# Fitting an antibody to a helical face of a DUF1330 protein

The surface covered here is mostly helical: short greasy side chains and prolines, a loop with an acidic residue, and a few charged or polar groups around the edge. It belongs to a bacterial DUF1330 domain-containing protein, and the binder is an antibody Fv. Every structure and every outcome below is computed; nothing was measured in a laboratory.

Target sequence: MSAYIIADTHITNPQIYDEYKRQVAPLIAKFGGRFLVRGGHHELLEGSLPVQRLVVIEFPSMQVLKDWYHSPEYAPLLAMRQPAATDHLIAVEGC

Starting binder: VH: QVQLQQSGAEVKKPGESLKISCEASGYTSTKLYIGWVRQMPGKGLEWMGIINVDGSNKRYSPPFQGQVTITADRSITTAYLEWSSLKASDTAMYYCARIQFLLGSGWADPWGQGTLVTVSS VL: DIQMTQSPDSLAVSLGERATINCESSQTVLLNFLGKYNLAWYQQKPGQPPKLLISWASTRESGVPDRFSGSGSGTSFTLTISSLQAEDVAVYYCQQEYLGDLTFGQGTRLEIK

This is the structural model for those sequences.
């Protein structure tokens, strides 16, 4: 059962965030994740949803997603991302 | 300030098991990364691996994969290094250290006092 | 596999004189957004655990005397002690971090000439 990172990112330092993007992609792939949405164009169809940059990452399972997020490999990249952006992240289980 | 206290020196025979500990205190964050470093007599520092104490997620340096087990107990903020069957070549000083990650960089600070493990017939 | 090679393996320097220790990485050391390298230096005095001296190649840690300085770029880094004191007798290690793995140089033993 697949699991998803859904993130809304408000980039505050574009240079650092660009470096983070370069480094995190291979790590996500190593854990079996893939980007389904990576800052693509979005349009509001109904209601109010104040997102700036939307990211969706698919993982093979919630356990794999959590293994990546809490990994020592991700720790330095997390420490790079957090001062470079204001992020809202959730992990959600698929169907 | 973070402090690391390691378990005491050990004298063992080949084939015996051993579990040594590294207890952390004085920190204010739930994100605690403990690394293990081996120093054989008269030799340099060898990186063994790292554990996220909170979630027990870990990574081994390749030479140590399958040779030791790194575990943690979040409830007492303690990391462990374990051998199922010691060899004479495991005789060394073993350090734990908190691995601090800041702005995409990582280094070991502070270090524990070390645990001397002697394996001899 | 990242390798860190220090030179020299050992060094004898007279009190008050300059000591220079070099560290070479097999791969370019990563920069952070502040233009600082992911490279650290440690001091290990006899019978003691290692102590962090320098982070980000050139930032002295709290309590580290001004005579210690770090520099370098790319693959080549240097630790300098501008005026050697007796308490500086130790083994010095450089270290790089990549995705949670630390790689240490083999160490440089510093002694009084």
């Amino acid at each position: 059962m697949s699991a998803y990172i859904i993130a809304d990112t408000h980039i505050t330092n574009p240079q650092i965030y660009d470096e983070y993007k370069r480094q995190v992609a291979p790590l996500i792939a190593k854990f079996g994740g893939r980007f389904l949405v990576r800052g693509g164009h979005h349009e509001l169809l109904e209601g109010s949803l104040p997102v700036q940059r939307l990211v969706v990452i698919e993982f093979p399972s919630m356990q794999v997603l959590k293994d990546w997020y809490h990994s020592p490999e991700y720790a330095p990249l997390l420490a790079m991302r957090q001062p470079a952006a204001t992020d809202h992240l959730i992990a959600v289980e698929g169907c | 300030q973070v402090q690391l206290q390691q378990s005491g020196a050990e004298v063992k025979k080949p084939g015996e098991s051993l579990k040594i500990s590294c207890e952390a205190s004085g920190y204010t964050s739930t994100k605690l990364y403990i690394g293990w470093v081996r120093q054989m007599p008269g030799k340099g520092l060898e990186w063994m691996g790292i554990i996220n104490v909170d979630g027990s997620n870990k990574r081994y340096s390749p030479p140590f994969q399958g040779q030791v087990t790194i575990t943690a107990d979040r409830s007492i903020t303690t990391a462990y290094l374990e051998w199922s069957s010691l060899k004479a070549s495991d005789t060394a000083m073993y350090y734990c250290a908190r691995i601090q990650f800041l702005l995409g960089s990582g280094w070991a600070d502070p270090w524990g006092q070390g645990t001397l493990v002697t394996v001899s017939s | 596999d990242i390798q860190m090679t220090q030179s020299p393996d050992s060094l004898a320097v007279s009190l008050g004189e300059r000591a220079t220790i070099n560290c070479e990485s097999s791969q370019t050391v990563l920069l952070n957004f502040l233009g600082k390298y992911n490279l650290a230096w440690y001091q290990q005095k006899p019978g003691q655990p290692p102590k962090l001296l320098i982070s980000w190649a050139s930032t002295r840690e709290s309590g580290v005397p001004d005579r210690f300085s770090g520099s370098g770029s790319g693959t080549s880094f240097t630790l300098t002690i501008s005026s050697l004191q007796a308490e500086d007798v130790a083994v010095y290690y450089c270290q790089q971090e990549y995705l949670g793995d630390l790689t240490f140089g083999q160490g440089t033993r510093l002694e009084i000439k």

Binder residues carry HC or LC, for heavy or light chain, and are counted sequentially along each chain; residues without a label belong to the target. At the start, HC Tyr33 and HC Phe101 lie against Ala75, and HC Phe101 also meets Pro76. HC Ile50 covers Pro72, HC Asn52 hydrogen-bonds through its side chain to the backbone of His70, and HC Arg59 forms a salt bridge with Glu73, though Lys30 is a like charge nearby. On the light chain, LC Phe33 reaches Ile16, and LC Leu99 sits on Glu73 and Leu77.

Each step tests one or two replacements on the current lead, the best design so far.

## Heavy-chain CDR2, over Pro72 and His70

Q: Does the HC isoleucine 50 to valine variant lose or gain affinity relative to the current lead?

A: It is predicted to lose affinity. Isoleucine 50 rests on Pro72, while the model gives no reliable placement for valine. Valine is one carbon smaller, so it may fill the space over the proline less well. Isoleucine stays.

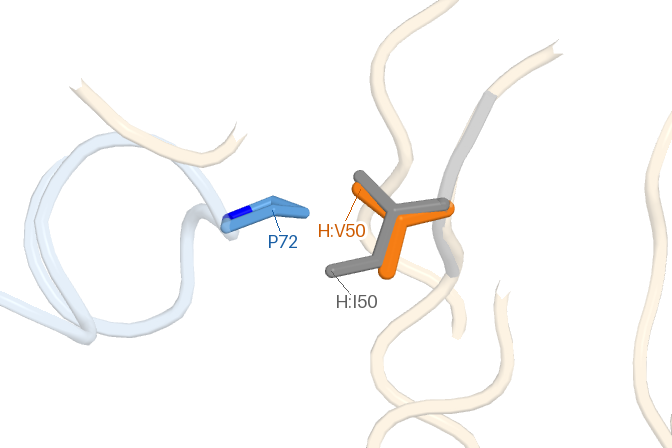
HC isoleucine 50 to valine beside Pro72, with the old side chain gray, the new one orange and the target blue. These views use one predicted model apiece and draw its polar contacts as dashes; the text goes by what most predictions agree on, which may be fewer bonds.

Q: We need a binder at least as good as the current lead. Does the variant with HC asparagine 52 to threonine and HC asparagine 57 to lysine clear that bar?

A: No, it is predicted to fall short. Asparagine 52 bonds to the backbone of His70 and asparagine 57 packs against the same residue; neither new side chain is placed with confidence. Swapping an amide for a shorter hydroxyl, or for a long positive charge, could disturb this polar spot, but the step can't say which matters. Both asparagines remain.

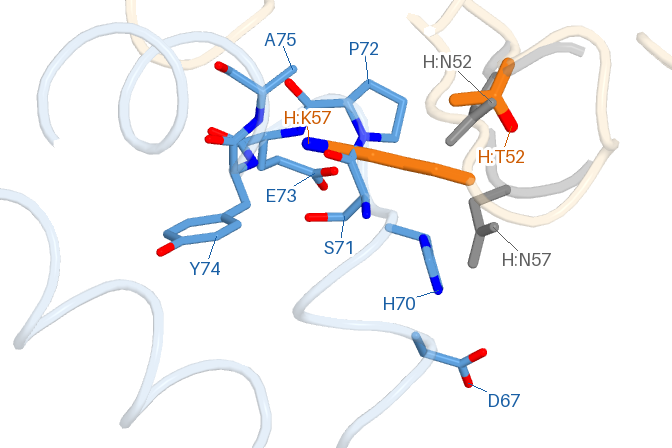
HC asparagine 52 to threonine and HC asparagine 57 to lysine, laid onto the earlier pose near His70, Pro72 and Glu73.

## Light-chain CDR1 and heavy-chain Asn52

Q: Compare the LC asparagine 32 to serine variant with the current lead: which binds the target more tightly?

A: The serine variant, by a large predicted margin, and it becomes the current lead. Neither side chain steadily touches the target, so the benefit isn't a direct contact. Elsewhere, the backbone of HC Leu103 gains a hydrogen bond with the backbone of Ala79, and neighboring LC Phe33 now packs on Met80. The smaller serine may help the loop settle, though the contacts don't prove it.

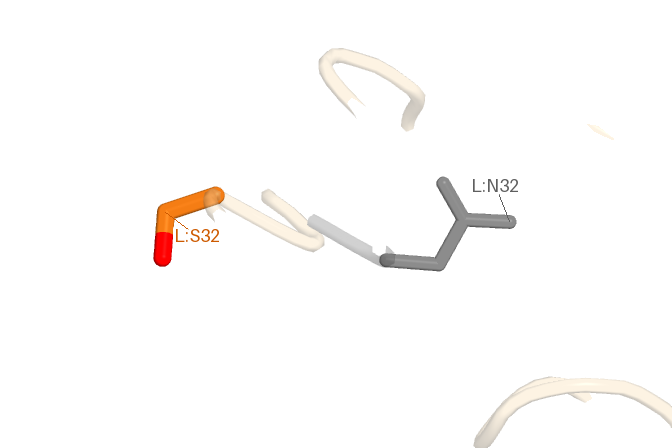
LC asparagine 32 to serine, the old binder laid onto the new pose, with no target residue close enough to draw.

Q: Do HC asparagine 52 to aspartate and LC serine 32 to alanine together compromise binding relative to the current lead?

A: Yes, severely, according to the prediction. Aspartate 52 loses the hydrogen bond to His70's backbone and only grazes that residue. Light-chain position 32 has no steady target contact either way. Trading a neutral amide for a negative charge is a plausible cause, but the alanine was never tested apart from it. Asparagine 52 and serine 32 stay.

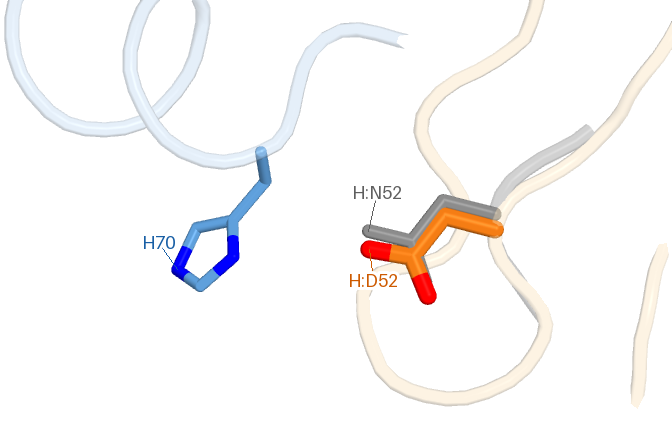
HC asparagine 52 to aspartate, next to His70.

## The tip of heavy-chain CDR3

Q: What happens to binding of the target when the binder carries HC glycine 104 to threonine?

A: Binding probably deteriorates. That is surprising, because glycine makes only slight contact with Pro76 and Met80, whereas threonine packs on both and its backbone hydrogen-bonds to that of Pro76. The contacts don't explain the loss, and the glycine is kept.

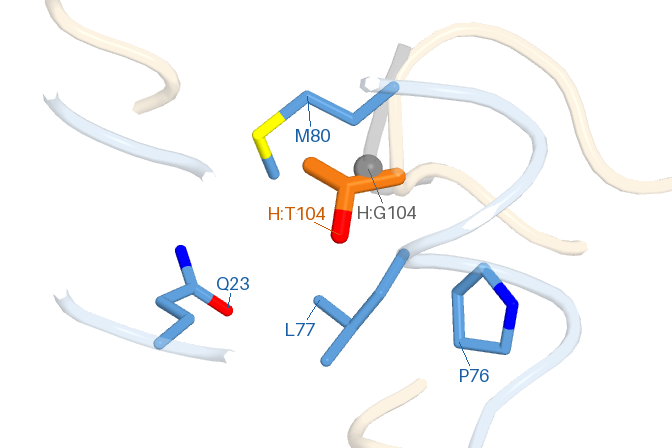
HC glycine 104 to threonine, among Gln23, Pro76, Leu77 and Met80.

Q: Does HC leucine 102 to methionine give this binder better affinity for the target than the current lead has?

A: No, the predicted affinity is about equal. Leucine and methionine both make just a marginal contact with Ala79. They are similarly sized and greasy, which probably explains why the exchange is neutral. With nothing gained, leucine stays.

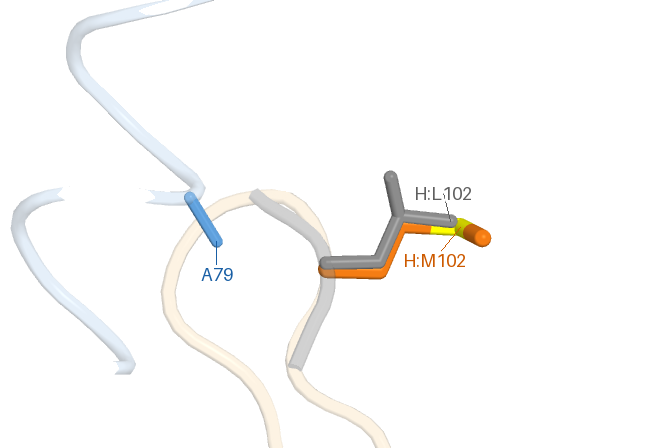
HC leucine 102 to methionine, beside Ala79.

Q: Does the variant with HC isoleucine 50 to leucine and HC glycine 104 to arginine lose or gain affinity relative to the current lead?

A: It is predicted to lose a great deal. Isoleucine 50 covers Pro72 and glycine 104 lightly touches Pro76 and Met80, but the model can't settle either replacement. A bulky, charged arginine seems a poor match for those nonpolar neighbors, though the change at position 50 may share the blame. Neither is adopted.

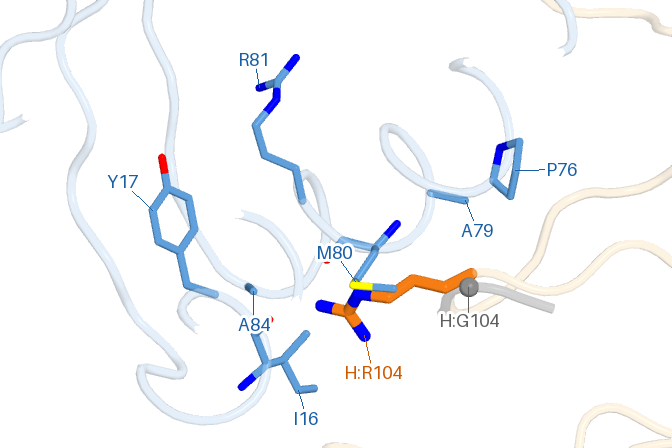
HC glycine 104 to arginine, laid onto the earlier pose near Pro76, Met80 and Arg81.

## Around the rim: LC Leu99, HC Lys31 and HC Gly104

Q: The binder must be at least as good as the current lead. Does the LC leucine 99 to aspartate variant qualify?

A: No, it is predicted to fall far short. Leucine packs on Glu73 and Leu77; aspartate has no dependable modelled position. This replacement stands alone, so the loss belongs to it. Aspartate gives up greasy contact and brings a negative charge towards the acidic Glu73, a likely reason for the damage. Leucine is retained.

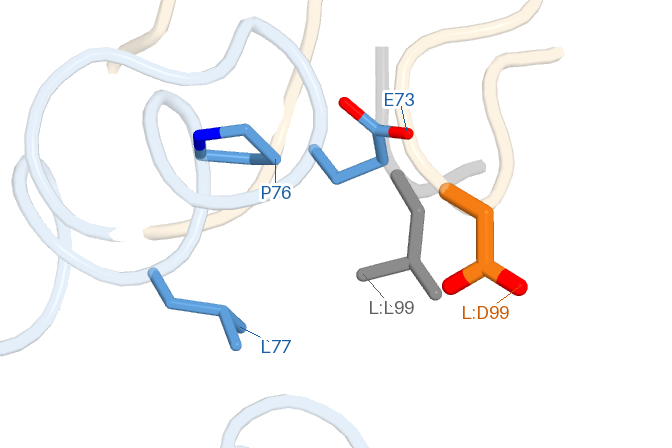
LC leucine 99 to aspartate, laid onto the earlier pose near Glu73, Pro76 and Leu77.

Q: Which binds the target more tightly, the HC lysine 31 to glycine variant or the current lead?

A: Neither; they look equivalent in the prediction. Lysine 31 packs on Leu78, and glycine gives that contact up without visible cost. A flexible, charged side chain on a greasy neighbor may contribute little here. The lead keeps its lysine.

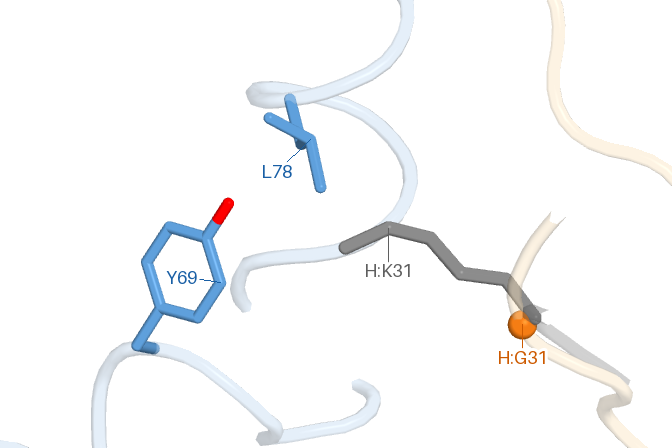
HC lysine 31 to glycine, near Tyr69 and Leu78.

Q: Does HC glycine 104 to phenylalanine compromise binding relative to the current lead?

A: No, it is predicted to match it. The ring packs on Gln23, Pro76, Leu77 and Met80, and the residue's backbone hydrogen-bonds to that of Pro76. Meanwhile HC Leu103 swaps its contact with Pro83 for one with Ile16. The new greasy contact may be offset by that shift. Glycine remains in the lead.

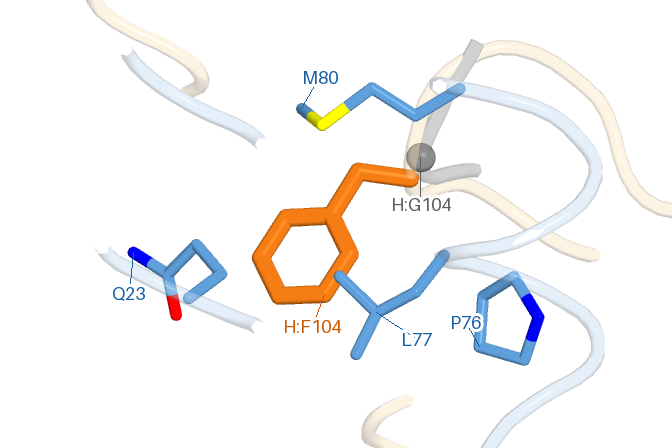
HC glycine 104 to phenylalanine, among Gln23, Pro76, Leu77 and Met80.

## The aromatic side chains and their neighbors

Q: What happens to binding when the binder carries HC tyrosine 33 to phenylalanine and LC phenylalanine 33 to tyrosine?

A: Binding probably improves, and this pair becomes the current lead. HC residue 33 keeps its contact with Ala75 and adds Pro72. LC residue 33 keeps Ile16, Glu19 and Met80 and adds Gln15. Losing a hydroxyl beside proline and alanine, and gaining one near polar Gln15 and Glu19, both make chemical sense, but their shares can't be separated.

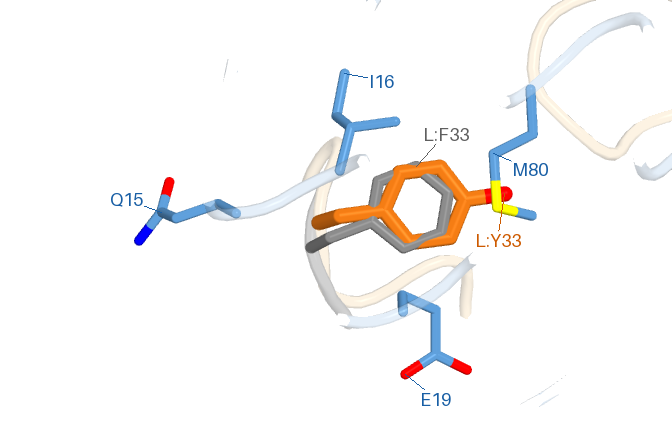
LC phenylalanine 33 to tyrosine, near Gln15, Ile16, Glu19 and Met80.

Q: Do HC phenylalanine 101 to leucine and LC leucine 99 to glutamine give better affinity than the current lead has?

A: No, much poorer predicted affinity. Phenylalanine 101 packs on Ala75 and Pro76, and leucine 99 on Glu73 and Leu77; neither newcomer is confidently placed. One replacement removes an aromatic ring and the other puts a polar group where a greasy one sat, so either could weaken the nonpolar contact. Both originals stay.

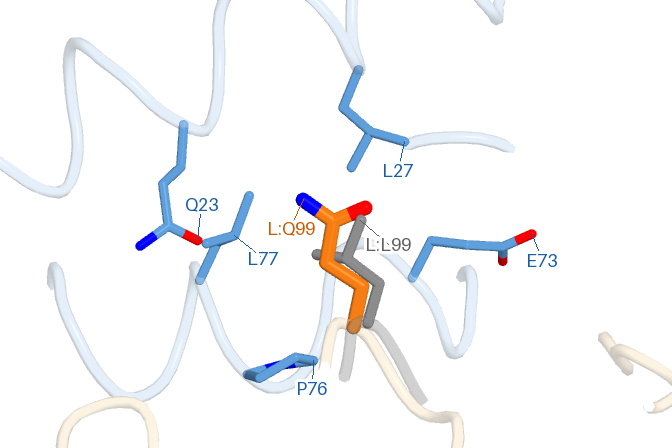
LC leucine 99 to glutamine, near Glu73, Pro76 and Leu77.

Q: Does the HC phenylalanine 33 to isoleucine variant lose or gain affinity against the current lead?

A: It is predicted to lose affinity. Phenylalanine packs on Pro72 and Ala75, but isoleucine only brushes Ala75. HC Arg59 also leaves Pro72, and LC Glu97 leaves Pro76. Isoleucine is greasy too, so the smaller, non-aromatic side chain probably covers too little surface. Phenylalanine stays.

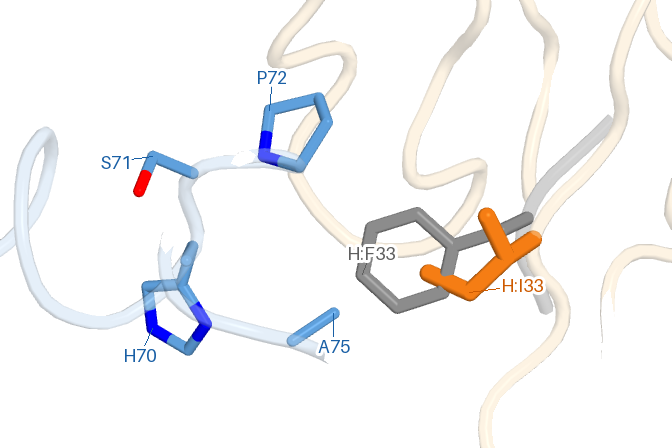
HC phenylalanine 33 to isoleucine, near His70, Ser71, Pro72 and Ala75.

Q: Is the variant with HC phenylalanine 101 to tyrosine and LC leucine 99 to phenylalanine at least as good as the current lead?

A: No, the prediction puts it below the lead. Tyrosine 101 still packs on Ala75 and Pro76, while phenylalanine 99 keeps Leu77 but gives up Glu73. The bulkier ring may sit less comfortably at light-chain position 99, though the added hydroxyl at 101 can't be ruled out. Neither replacement is kept.

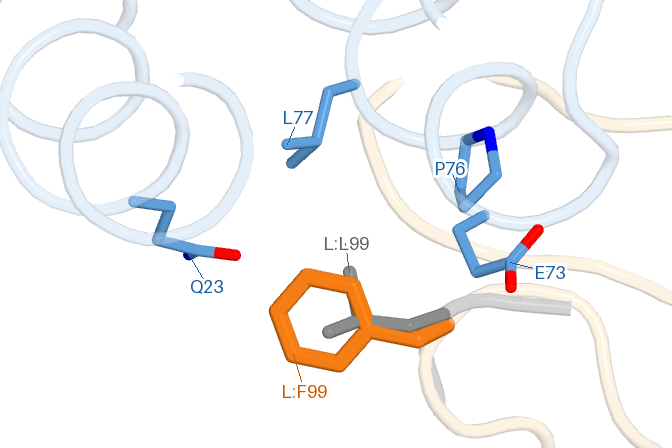
LC leucine 99 to phenylalanine, near Gln23, Glu73, Pro76 and Leu77.

Q: Compare the variant carrying HC phenylalanine 101 to leucine and HC leucine 102 to tyrosine with the current lead: which binds more tightly?

A: The current lead, by a wide predicted margin. Phenylalanine 101 packs on Ala75 and Pro76, whereas leucine 102 barely meets Ala79. The model finds no convincing position for either new side chain. Loss of the ring at 101 or added bulk at 102 could be responsible, and the pairing hides which. Both are dropped.

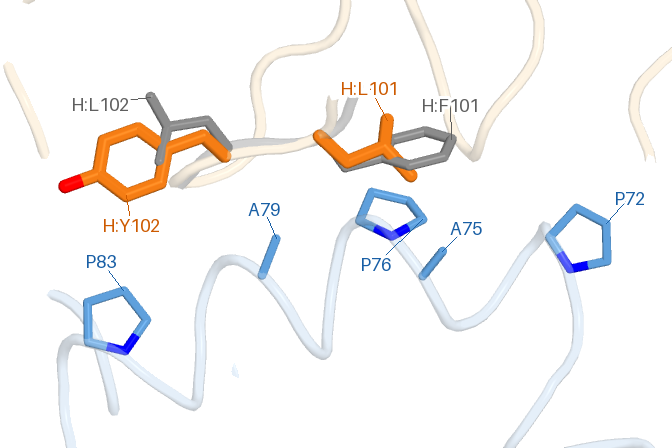
HC phenylalanine 101 to leucine and HC leucine 102 to tyrosine, near Pro72, Ala75, Pro76, Ala79 and Pro83.

## Back to His70 and the loop tips

Q: Does HC glycine 55 to tyrosine compromise binding relative to the current lead?

A: No, it is a predicted improvement, and the variant becomes the current lead. Glycine 55 has no steady contact with the target; tyrosine packs on His70. An aromatic side chain beside the histidine ring probably adds useful contact where there was none.

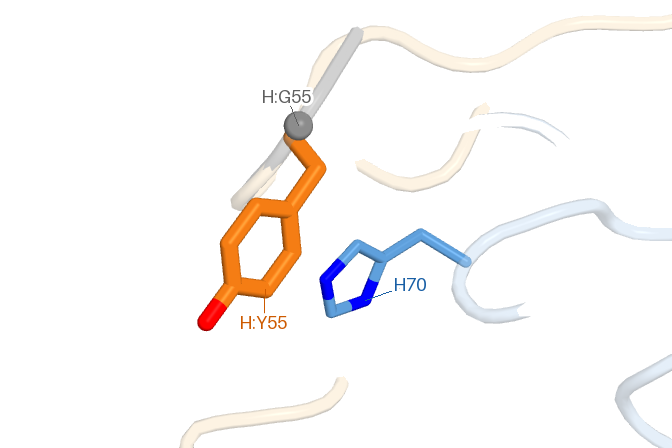
HC glycine 55 to tyrosine, beside His70.

Q: What happens to binding when the binder carries HC glycine 104 to alanine and LC glycine 100 to valine?

A: Binding probably deteriorates. Valine packs on Pro72, Glu73 and Pro76, and alanine on Met80, yet glycine 104's backbone hydrogen bond with Pro76 disappears. So does that of HC Leu103 with Ala79, and LC Tyr33 leaves Gln15 and Ile16. The added bulk may push the loops out of place, but the two replacements can't be told apart. Both glycines stay.

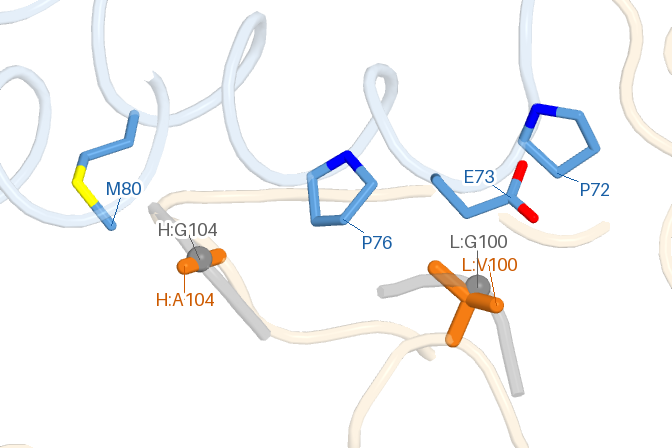
HC glycine 104 to alanine and LC glycine 100 to valine, near Pro72, Glu73, Pro76 and Met80.

Q: Do HC asparagine 57 to glutamate and HC leucine 102 to tyrosine give better affinity than the current lead has?

A: No, far poorer affinity is predicted. Asparagine 57 packs on His70 and leucine 102 lightly touches Ala79; neither replacement has a trustworthy modelled position. A charge at 57 or a bulky ring at 102 may be unwelcome, but this pair doesn't show which. The lead is unchanged.

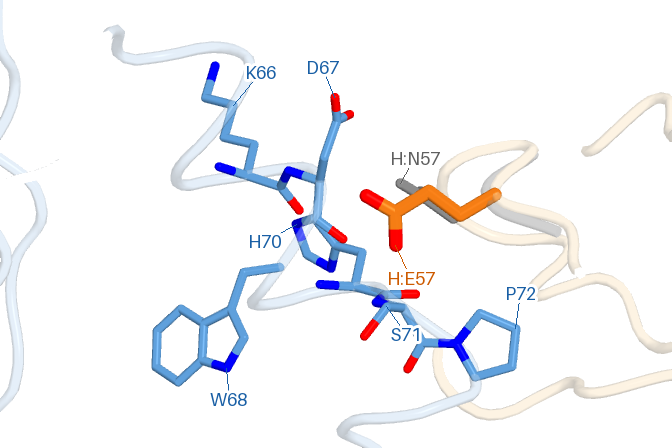
HC asparagine 57 to glutamate, laid onto the earlier pose near Lys66, Asp67 and His70.

## What this target wants from a binder

The best design overall carries LC serine 32, HC phenylalanine 33, LC tyrosine 33 and HC tyrosine 55, and is predicted to bind far better than the start.

Final binder: VH: QVQLQQSGAEVKKPGESLKISCEASGYTSTKLFIGWVRQMPGKGLEWMGIINVDYSNKRYSPPFQGQVTITADRSITTAYLEWSSLKASDTAMYYCARIQFLLGSGWADPWGQGTLVTVSS VL: DIQMTQSPDSLAVSLGERATINCESSQTVLLSYLGKYNLAWYQQKPGQPPKLLISWASTRESGVPDRFSGSGSGTSFTLTISSLQAEDVAVYYCQQEYLGDLTFGQGTRLEIK

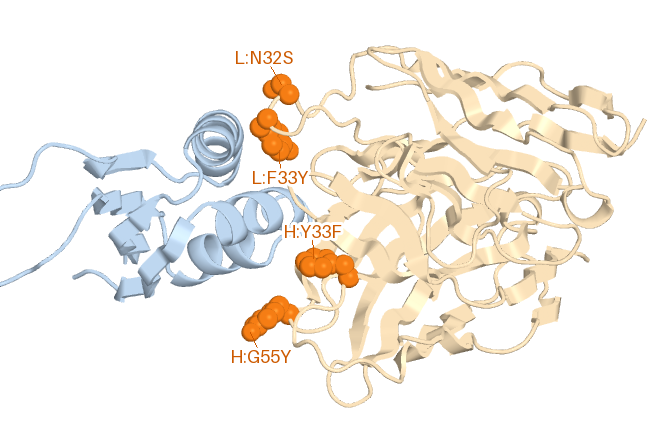
The whole final complex, target pale blue and binder pale orange, with side chains that differ from the start as orange spheres.

The predictions favor a greasy, well-filled center. HC position 33 wants an aromatic ring over Pro72 and Ala75, with isoleucine a poor substitute. HC position 50 favors isoleucine over valine; leucine was tried only in a pair. HC Phe101 looks important against Ala75 and Pro76, although each alternative there came with a second change. LC position 99 wants leucine on Glu73 and Leu77: aspartate alone is strongly disfavored, while glutamine and phenylalanine failed only in pairs.

Around His70, the predictions favor neutral asparagines at HC 52 and 57, with the caveat that every alternative was paired, and tyrosine at HC 55. LC Tyr33 suits the mixed surface of Gln15, Ile16, Glu19 and Met80, and LC Ser32 helps without touching the target. HC Arg59, never varied, pairs with Glu73.

HC position 104 is harder to read: phenylalanine is tolerated, threonine is not, and contacts alone don't say why. HC 31 and 102 accept a mild change, but tyrosine at 102 appeared only in pairs that did badly. Above all, avoid placing a negative charge beside Glu73, and don't assume that more contacts mean tighter predicted binding.